Target, an archaeal DUF4398 domain-containing protein: MADEKGGKQMAAFLIKKGDYLSGLAVTHAQSAEHEKAKKLYLQAASWYKKAGAEEKKKGAISLAREQASLEQEADK

Starting antibody Fv, with heavy (HC) and light (LC) chains each numbered sequentially: VH: EVQLEQSGAELMKPGASVKISCKATGYTFTKYLMEWIKQRPGHSLEWIGEIRPGEGDAYYNEKVKGKVTFTADASSNTAYMQLSSLTSEDSAVYYCARSGYSGSYWGQGTTLTVSS VL: DIELTQSPATLSVTPGDSVSLSCRASQSFVFQFHWYQQKSHESPRLLIKYDKHRDSGIPSRFSGSGSGTDFTLSINSVETEDFGVYFCQQINVLPRTFGGGTKLDIK

Computed backbone of the complex, before any changes:
Amino acid sequence: MADEKGGKQMAAFLIKKGDYLSGLAVTHAQSAEHEKAKKLYLQAASWYKKAGAEEKKKGAISLAREQASLEQEADK
Amino acid sequence: EVQLEQSGAELMKPGASVKISCKATGYTFTKYLMEWIKQRPGHSLEWIGEIRPGEGDAYYNEKVKGKVTFTADASSNTAYMQLSSLTSEDSAVYYCARSGYSGSYWGQGTTLTVSS
Amino acid sequence: DIELTQSPATLSVTPGDSVSLSCRASQSFVFQFHWYQQKSHESPRLLIKYDKHRDSGIPSRFSGSGSGTDFTLSINSVETEDFGVYFCQQINVLPRTFGGGTKLDIK
């Protein structure tokens, strides 16, 4: 019981770290800074992985992939 | 000009399978995710999933697990969605879409009618 | 899955009125929302991306706002071409999800 509550608090803390990085990524994506946004989404995904937040991790990876595509288009 | 052109309406019997196509023009097909969305009459939009056309890997909404398969053919710039074991619940308009930071482009929709 | 609750389900207004459409997420989290308009027999059209950025060609009377779990699409001085159904979508969590829609009708 106490171990389960401690585990939930740790996961919530790790998720908050991912959330912060995702928010920064959004700011850079909106400014067309696609490489920075990509890196921040991948960092967020790493924190979500540590938290066991599989759906959030996959979402962050998907958003990072979108940024990578936009960066390559901009190079043309 | 980005365009997504979908295959025509389908009238199917329960238990059959159908394959809906989405041909992309005006952009590099393999660089962008392709999304699929379902809309039953009078209902909201339902995200079915996405595919990376170059790699072929896909993510499916768990609600459609076992029902739907995405494929893509880079040589023809065409994405496909196959629905199996059709029921009346599959009667809907299906859209392919490329949405994101660079803009939003939707196919015209493909109406699937499954008559019982 | 993230559930998005849109309210009201139907909103009847006279052209010239200003309105606000609500979208509420089932979890407190930093969300990025898109807003779509769908007119009868048409594909959805993106209006607002990333909470508050209008897509190309979208009139300035459309604006997005909000944070946390509560997001709003505002239409200042509704015009006759604005009637239709409006959907919100969250894009941060897979599966991506749409709200149930708000129908904007002429009074």
């Amino acid at each position: 019981m106490a171990d389960e509550k401690g585990g939930k608090q740790m996961a919530a803390f790790l998720i908050k770290k991912g959330d912060y990085l995702s928010g920064l990524a959004v700011t850079h994506a909106q400014s067309a800074e696609h490489e920075k946004a990509k890196k921040l989404y991948l960092q967020a995904a790493s924190w979500y992985k540590k938290a066991g937040a599989e759906e959030k991790k996959k979402g962050a990876i998907s958003l990072a992939r979108e940024q990578a595509s936009l960066e390559q288009e901009a190079d043309k | 000009e980005v365009q997504l052109e979908q295959s025509g309406a389908e009238l199917m019997k329960p238990g059959a399978s159908v394959k809906i196509s989405c041909k992309a023009t005006g952009y590099t097909f393999t660089k962008y995710l392709m999304e699929w969305i379902k809309q039953r009459p009078g209902h909201s939009l339902e995200w079915i999933g996405e595919i990376r056309p170059g790699e072929g890997d896909a993510y499916y909404n768990e609600k459609v697990k076992g029902k739907v398969t995405f494929t893509a053919d880079a040589s023809s710039n065409t994405a496909y969605m196959q629905l199996s074991s059709l029921t009346s619940e599959d009667s809907a308009v299906y859209y392919c879409a490329r949405s994101g930071y660079s803009g939003s482009y939707w196919g015209q929709g493909t109406t699937l009618t499954v008559s019982s | 899955d993230i559930e998005l609750t849109q309210s009201p389900a139907t909103l009847s207004v006279t052209p010239g009125d200003s309105v606000s459409l609500s979208c509420r997420a089932s979890q407190s989290f930093v969300f990025q929302f898109h807003w779509y308009q769908q007119k009868s027999h048409e594909s959805p059209r993106l209006l607002i991306k990333y909470d508050k950025h209008r897509d190309s060609g979208i009139p300035s009377r459309f604006s997005g706002s909000g944070s946390g779990t509560d997001f709003t699409l505002s239409i200042n001085s509704v015009e006759t071409e604005d009637f239709g159904v409006y959907f919100c979508q969250q894009i941060n969590v897979l599966p991506r999800t749409f709200g149930g829609g708000t129908k904007l009708d002429i009074k």

All structures and binding effects here come from computation, not experiment.

Q: How does LC N92→L + LC L94→T compare with the starting design, the initial reference?

A: Predicted affinity is lower, so the reference stays. CDR-L3 trades an amide for a hydrophobic group at one position and gains a hydroxyl at another. Neither design can be placed reliably on the target, so contacts cannot explain the result.

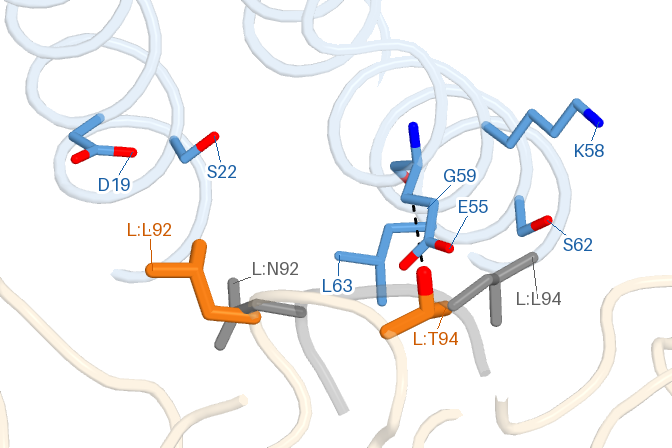
LC N92→L + LC L94→T near target E55, K58, G59 and L63, with old side chains gray, new ones orange and target residues blue. Dashes in these pictures mark polar contacts in a single prediction; the text goes by what most predictions agree on, which may be fewer bonds.

Q: What does HC Y32→F do?

A: Predicted affinity is about the same, and the change is not kept. Removing this CDR-H1 hydroxyl preserves the aromatic ring and leaves the binding mode uncertain.

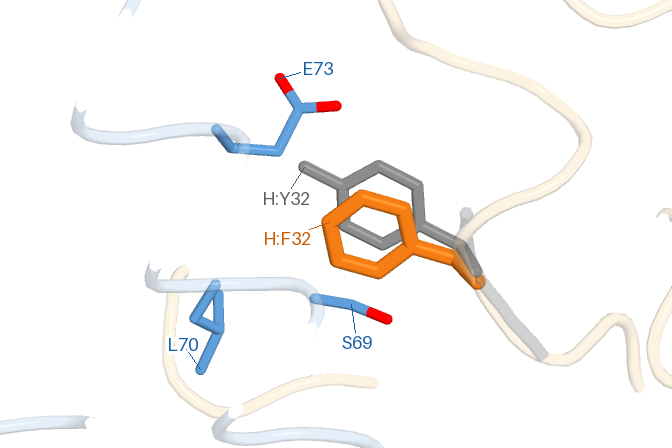
HC Y32→F with target S69, L70 and E73.

Q: How does HC S99→Y + LC F29→D fare?

A: It is a poorer predicted binder. CDR-H3 gains a bulky ring while CDR-L1 exchanges one for a negative charge. Either change could be responsible, and there is no dependable structure to consult.

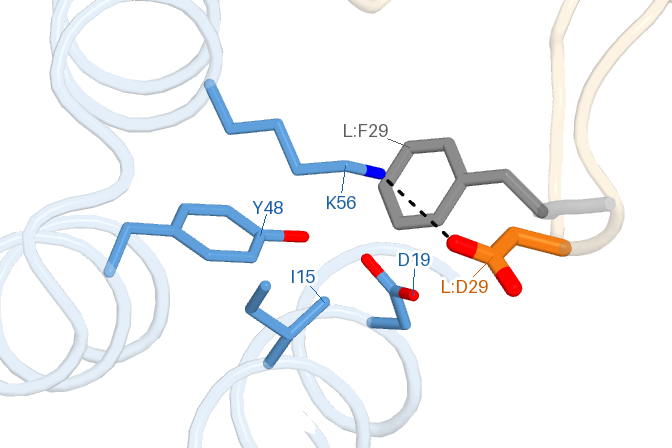
LC F29→D with target I15, D19, Y48 and K56.

Q: What follows from LC L94→R?

A: The calculation disfavors it. A long, charged side chain may suit this CDR-L3 position less than a hydrophobic one, though the placement is too uncertain to show why.

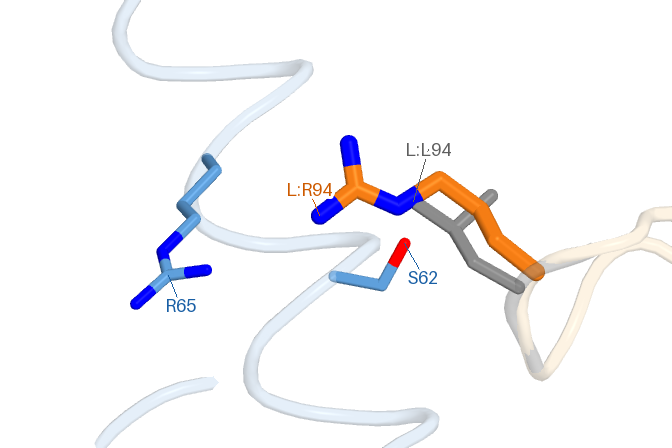
LC L94→R with target S62 and R65, the old binder superimposed on the new pose.

Q: What about HC R52→D?

A: This variant is expected to be a weaker binder. It shortens a CDR-H2 side chain and reverses its charge without settling the antibody on the target, so no particular contact accounts for the loss.

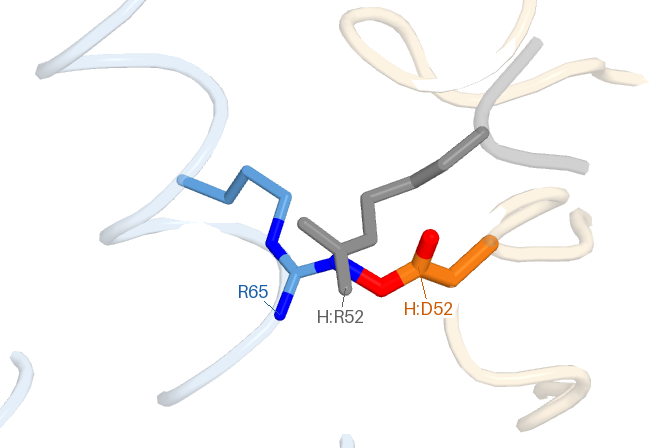
HC R52→D with target R65.

Q: How does HC Y32→F + HC S102→D compare?

A: The calculation finds little difference. Pairing the hydroxyl removal with an acid in CDR-H3 still gives no well-defined interface, and neither change is retained.

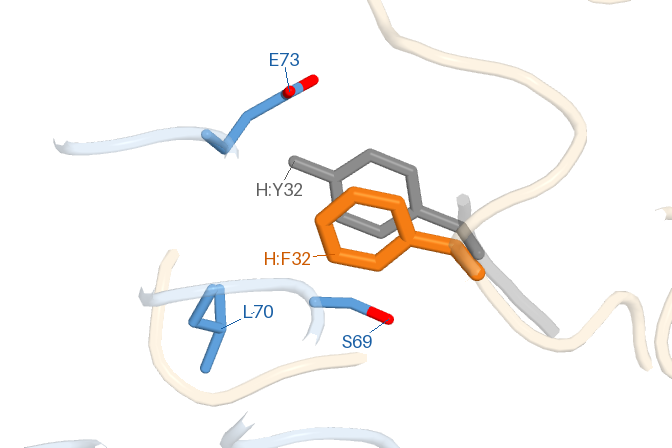
HC Y32→F beside target S69, L70 and E73.

Q: What is the effect of HC Y59→N?

A: Predicted affinity is lower, and the starting design remains the reference. A small amide replaces a broad aromatic surface in CDR-H2. The ring may be useful, but neither model offers trustworthy contacts to confirm this.

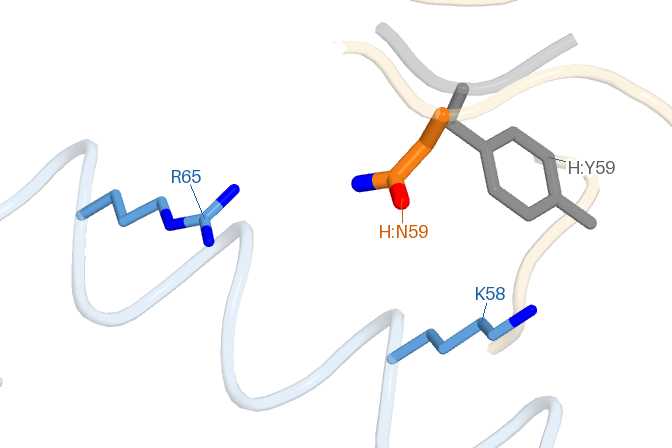
HC Y59→N with target K58 and R65.

Q: How does HC L33→W + HC R52→F fare?

A: It is a far better predicted binder and becomes the reference. The antibody now has a well-defined position against the target's helices. HC W33, in CDR-H1, hydrogen-bonds to both the backbone and side chain of target S62, and rests against target S62 and R65. HC F52 also lies against target R65.

Tryptophan combines a broad face with a hydrogen-bond donor, and aromatic rings generally pair well with arginine. Removing HC R52 may also relieve repulsion from target R65. Since aspartate at that position lowers predicted affinity, losing the positive charge seems insufficient by itself. The two changes arrive together, so neither can take sole credit.

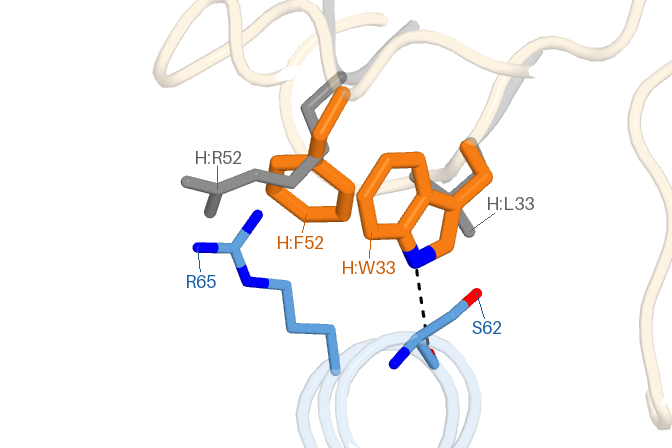
HC L33→W + HC R52→F with target S62 and R65.

Q: What does LC L94→I do?

A: Predicted affinity is higher, and this variant becomes the reference. Both residues make a backbone-to-backbone hydrogen bond with target E55 and lean on target K58. Isoleucine gives up packing with target G59, while neighboring LC V93 loses its packing with target K56. These contacts do not explain the gain. Branching nearer the backbone may help shape the loop.

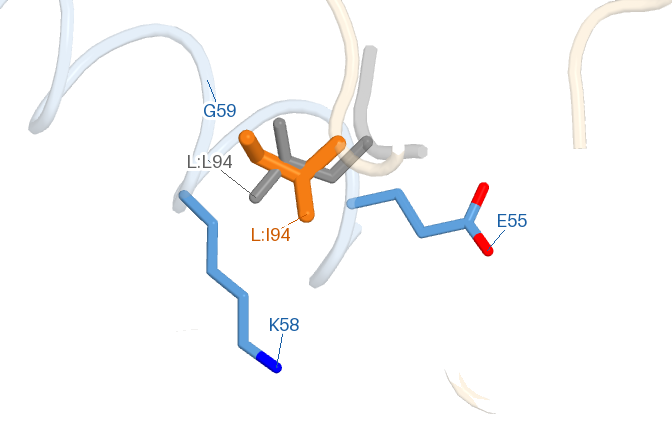
LC L94→I with target E55, K58 and G59.

Q: What follows from HC Y59→K + LC N92→V?

A: The variant is expected to be a much weaker binder and is dropped. In the reference, HC Y59 lies against target K58 and S62, while LC N92 only grazes target V26, K56, G59, A60 and L63. Afterward, the binding mode is uncertain. Lysine removes the ring and may repel target K58, while valine cannot form side-chain hydrogen bonds. The earlier loss with HC Y59→N also suggests that the ring matters, but the two effects here cannot be separated.

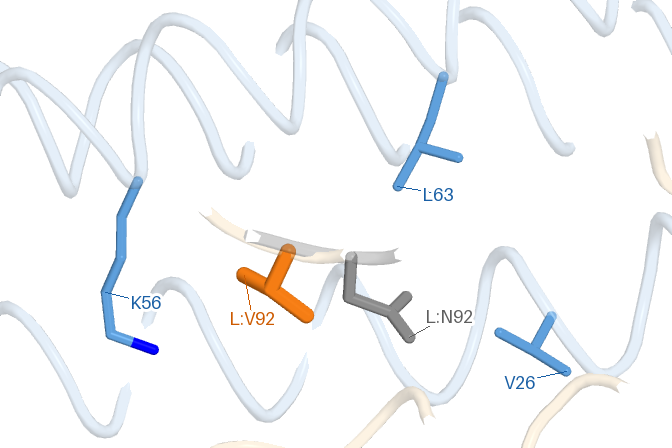
LC N92→V with target V26, K56 and L63.

Q: How does HC Y101→F compare?

A: Predicted affinity is essentially unchanged, so tyrosine stays. This CDR-H3 residue keeps its backbone hydrogen bond to target E66 and its packing with target L70. Phenylalanine also reaches target A29 and Q30, and LC I94 picks up target G59. Extra contacts evidently need not raise predicted affinity.

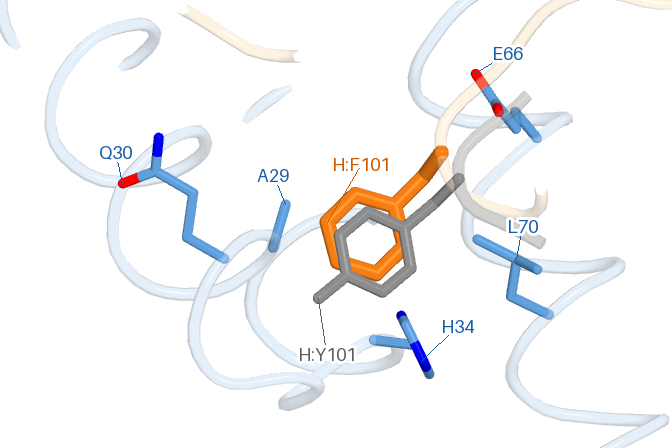
HC Y101→F with target A29, Q30, E66 and L70.

Q: What about HC Y32→F + HC E55→Y?

A: It is a comparable predicted binder and is not carried forward. At HC position 32, the ring still meets target S69, but a hydrogen bond to target E73 gives way to packing with target L70 and E73. At HC position 55, in CDR-H2, a salt bridge to target R65 becomes a ring contact with the same residue. New packing may roughly offset the lost polar interactions.

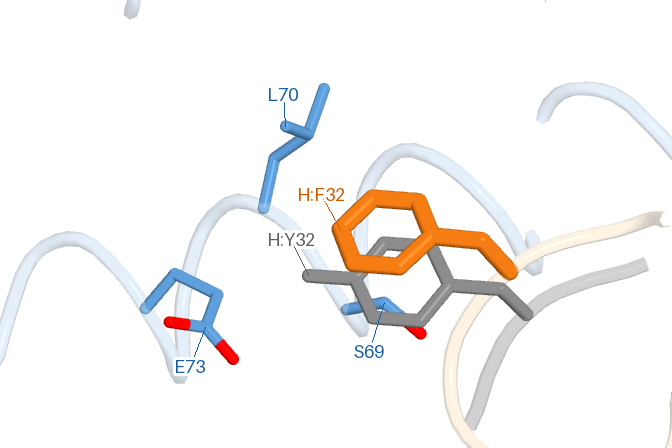
HC Y32→F alongside target S69, L70 and E73.

Q: What is the effect of LC P95→R?

A: The calculation strongly disfavors it. LC P95 only brushes target E55, yet with arginine the antibody can no longer be placed reliably. Proline restricts the backbone, so its likely role is to hold CDR-L3 in shape for its neighbors.

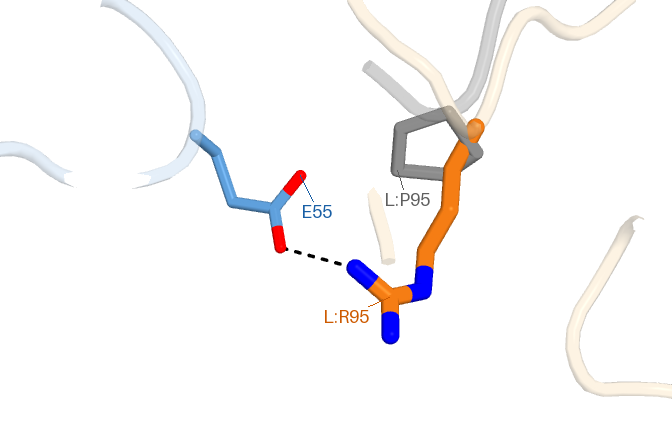
LC P95→R with target E55.

Q: How does LC Q32→D fare?

A: It is a poorer predicted binder, and glutamine stays. LC Q32, in CDR-L1, rests against target V26, whereas aspartate finds no consistent partner. Elsewhere, LC H53 gains packing with target Q30 and LC F29 loses it with target K56. A shorter, charged side chain is probably ill suited to covering a hydrophobic valine.

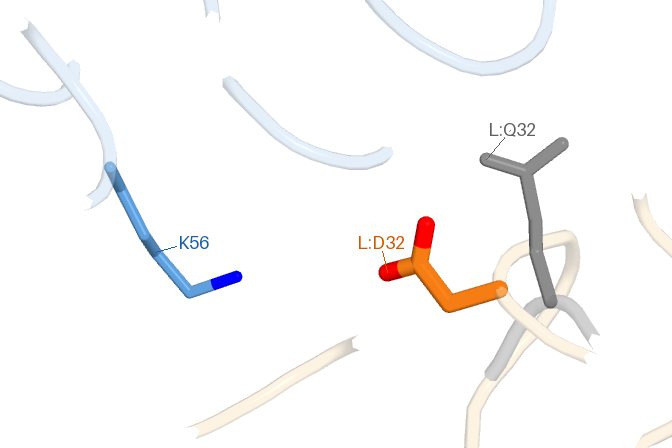
LC Q32→D with target K56, the old binder superimposed on the new pose.

Q: What does LC V93→A do?

A: Predicted affinity is much higher, and the change is kept. In CDR-L3, valine contacts target E55, while the smaller alanine fits against both target E55 and K56. LC S28 gains a backbone hydrogen bond to target K56, LC V30 meets target D19, and HC Y32 meets target L70. LC F29 loses its packing with target D19 and K56. Such scattered shifts suggest that trimming the side chain lets the antibody settle into a better fit.

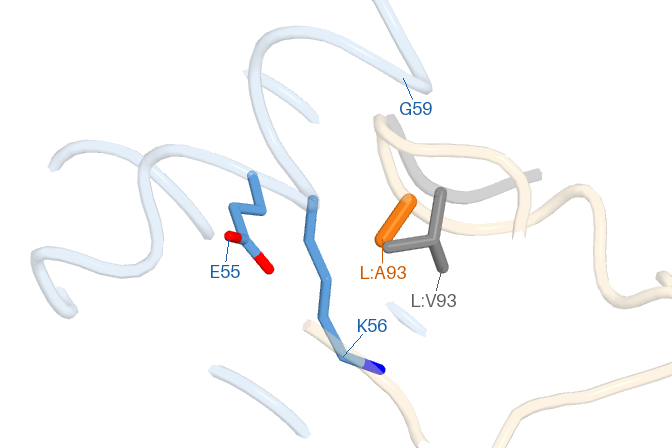
LC V93→A with target E55, K56 and G59.

The best design overall carries HC L33→W + HC R52→F + LC V93→A + LC L94→I. It has a confidently modelled interface and is a far better predicted binder than the start.

Its sequence: VH: EVQLEQSGAELMKPGASVKISCKATGYTFTKYWMEWIKQRPGHSLEWIGEIFPGEGDAYYNEKVKGKVTFTADASSNTAYMQLSSLTSEDSAVYYCARSGYSGSYWGQGTTLTVSS VL: DIELTQSPATLSVTPGDSVSLSCRASQSFVFQFHWYQQKSHESPRLLIKYDKHRDSGIPSRFSGSGSGTDFTLSINSVETEDFGVYFCQQINAIPRTFGGGTKLDIK

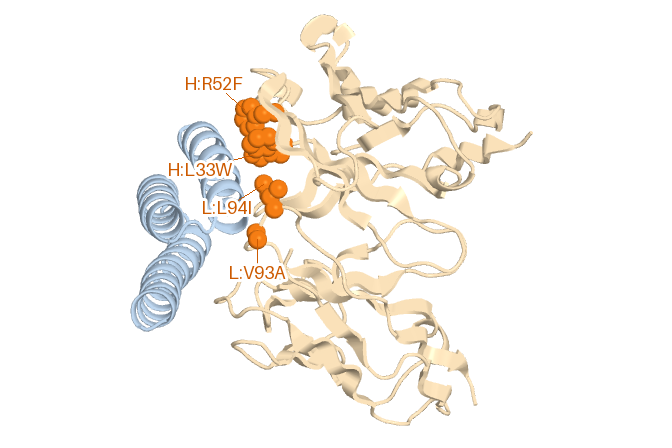
The final complex, with the target pale blue, the binder pale orange and side chains that differ from the start as orange spheres.

Against this target, the predictions favor aromatic residues around target K58, S62 and R65: HC W33 and F52, introduced together, and HC Y59. Acids complete the patch, with HC E50 hydrogen-bonding to target S62 and HC E55 and D57 forming salt bridges to target R65. Rings at HC positions 32 and 101 cover target L70, and tyrosine and phenylalanine serve about equally at both.

Along target E55 to G59, the predictions favor a small residue at LC position 93, isoleucine at 94 and proline at 95. LC N92 hydrogen-bonds to target Y48 and K56 in the final model and seems worth keeping, although its hydrophobic replacements appear only in paired changes. A neutral LC Q32 suits target V26.

The predictions argue against removing the HC Y59 ring, placing aspartate at HC position 52 or LC position 32, and putting arginine at LC position 94 or 95.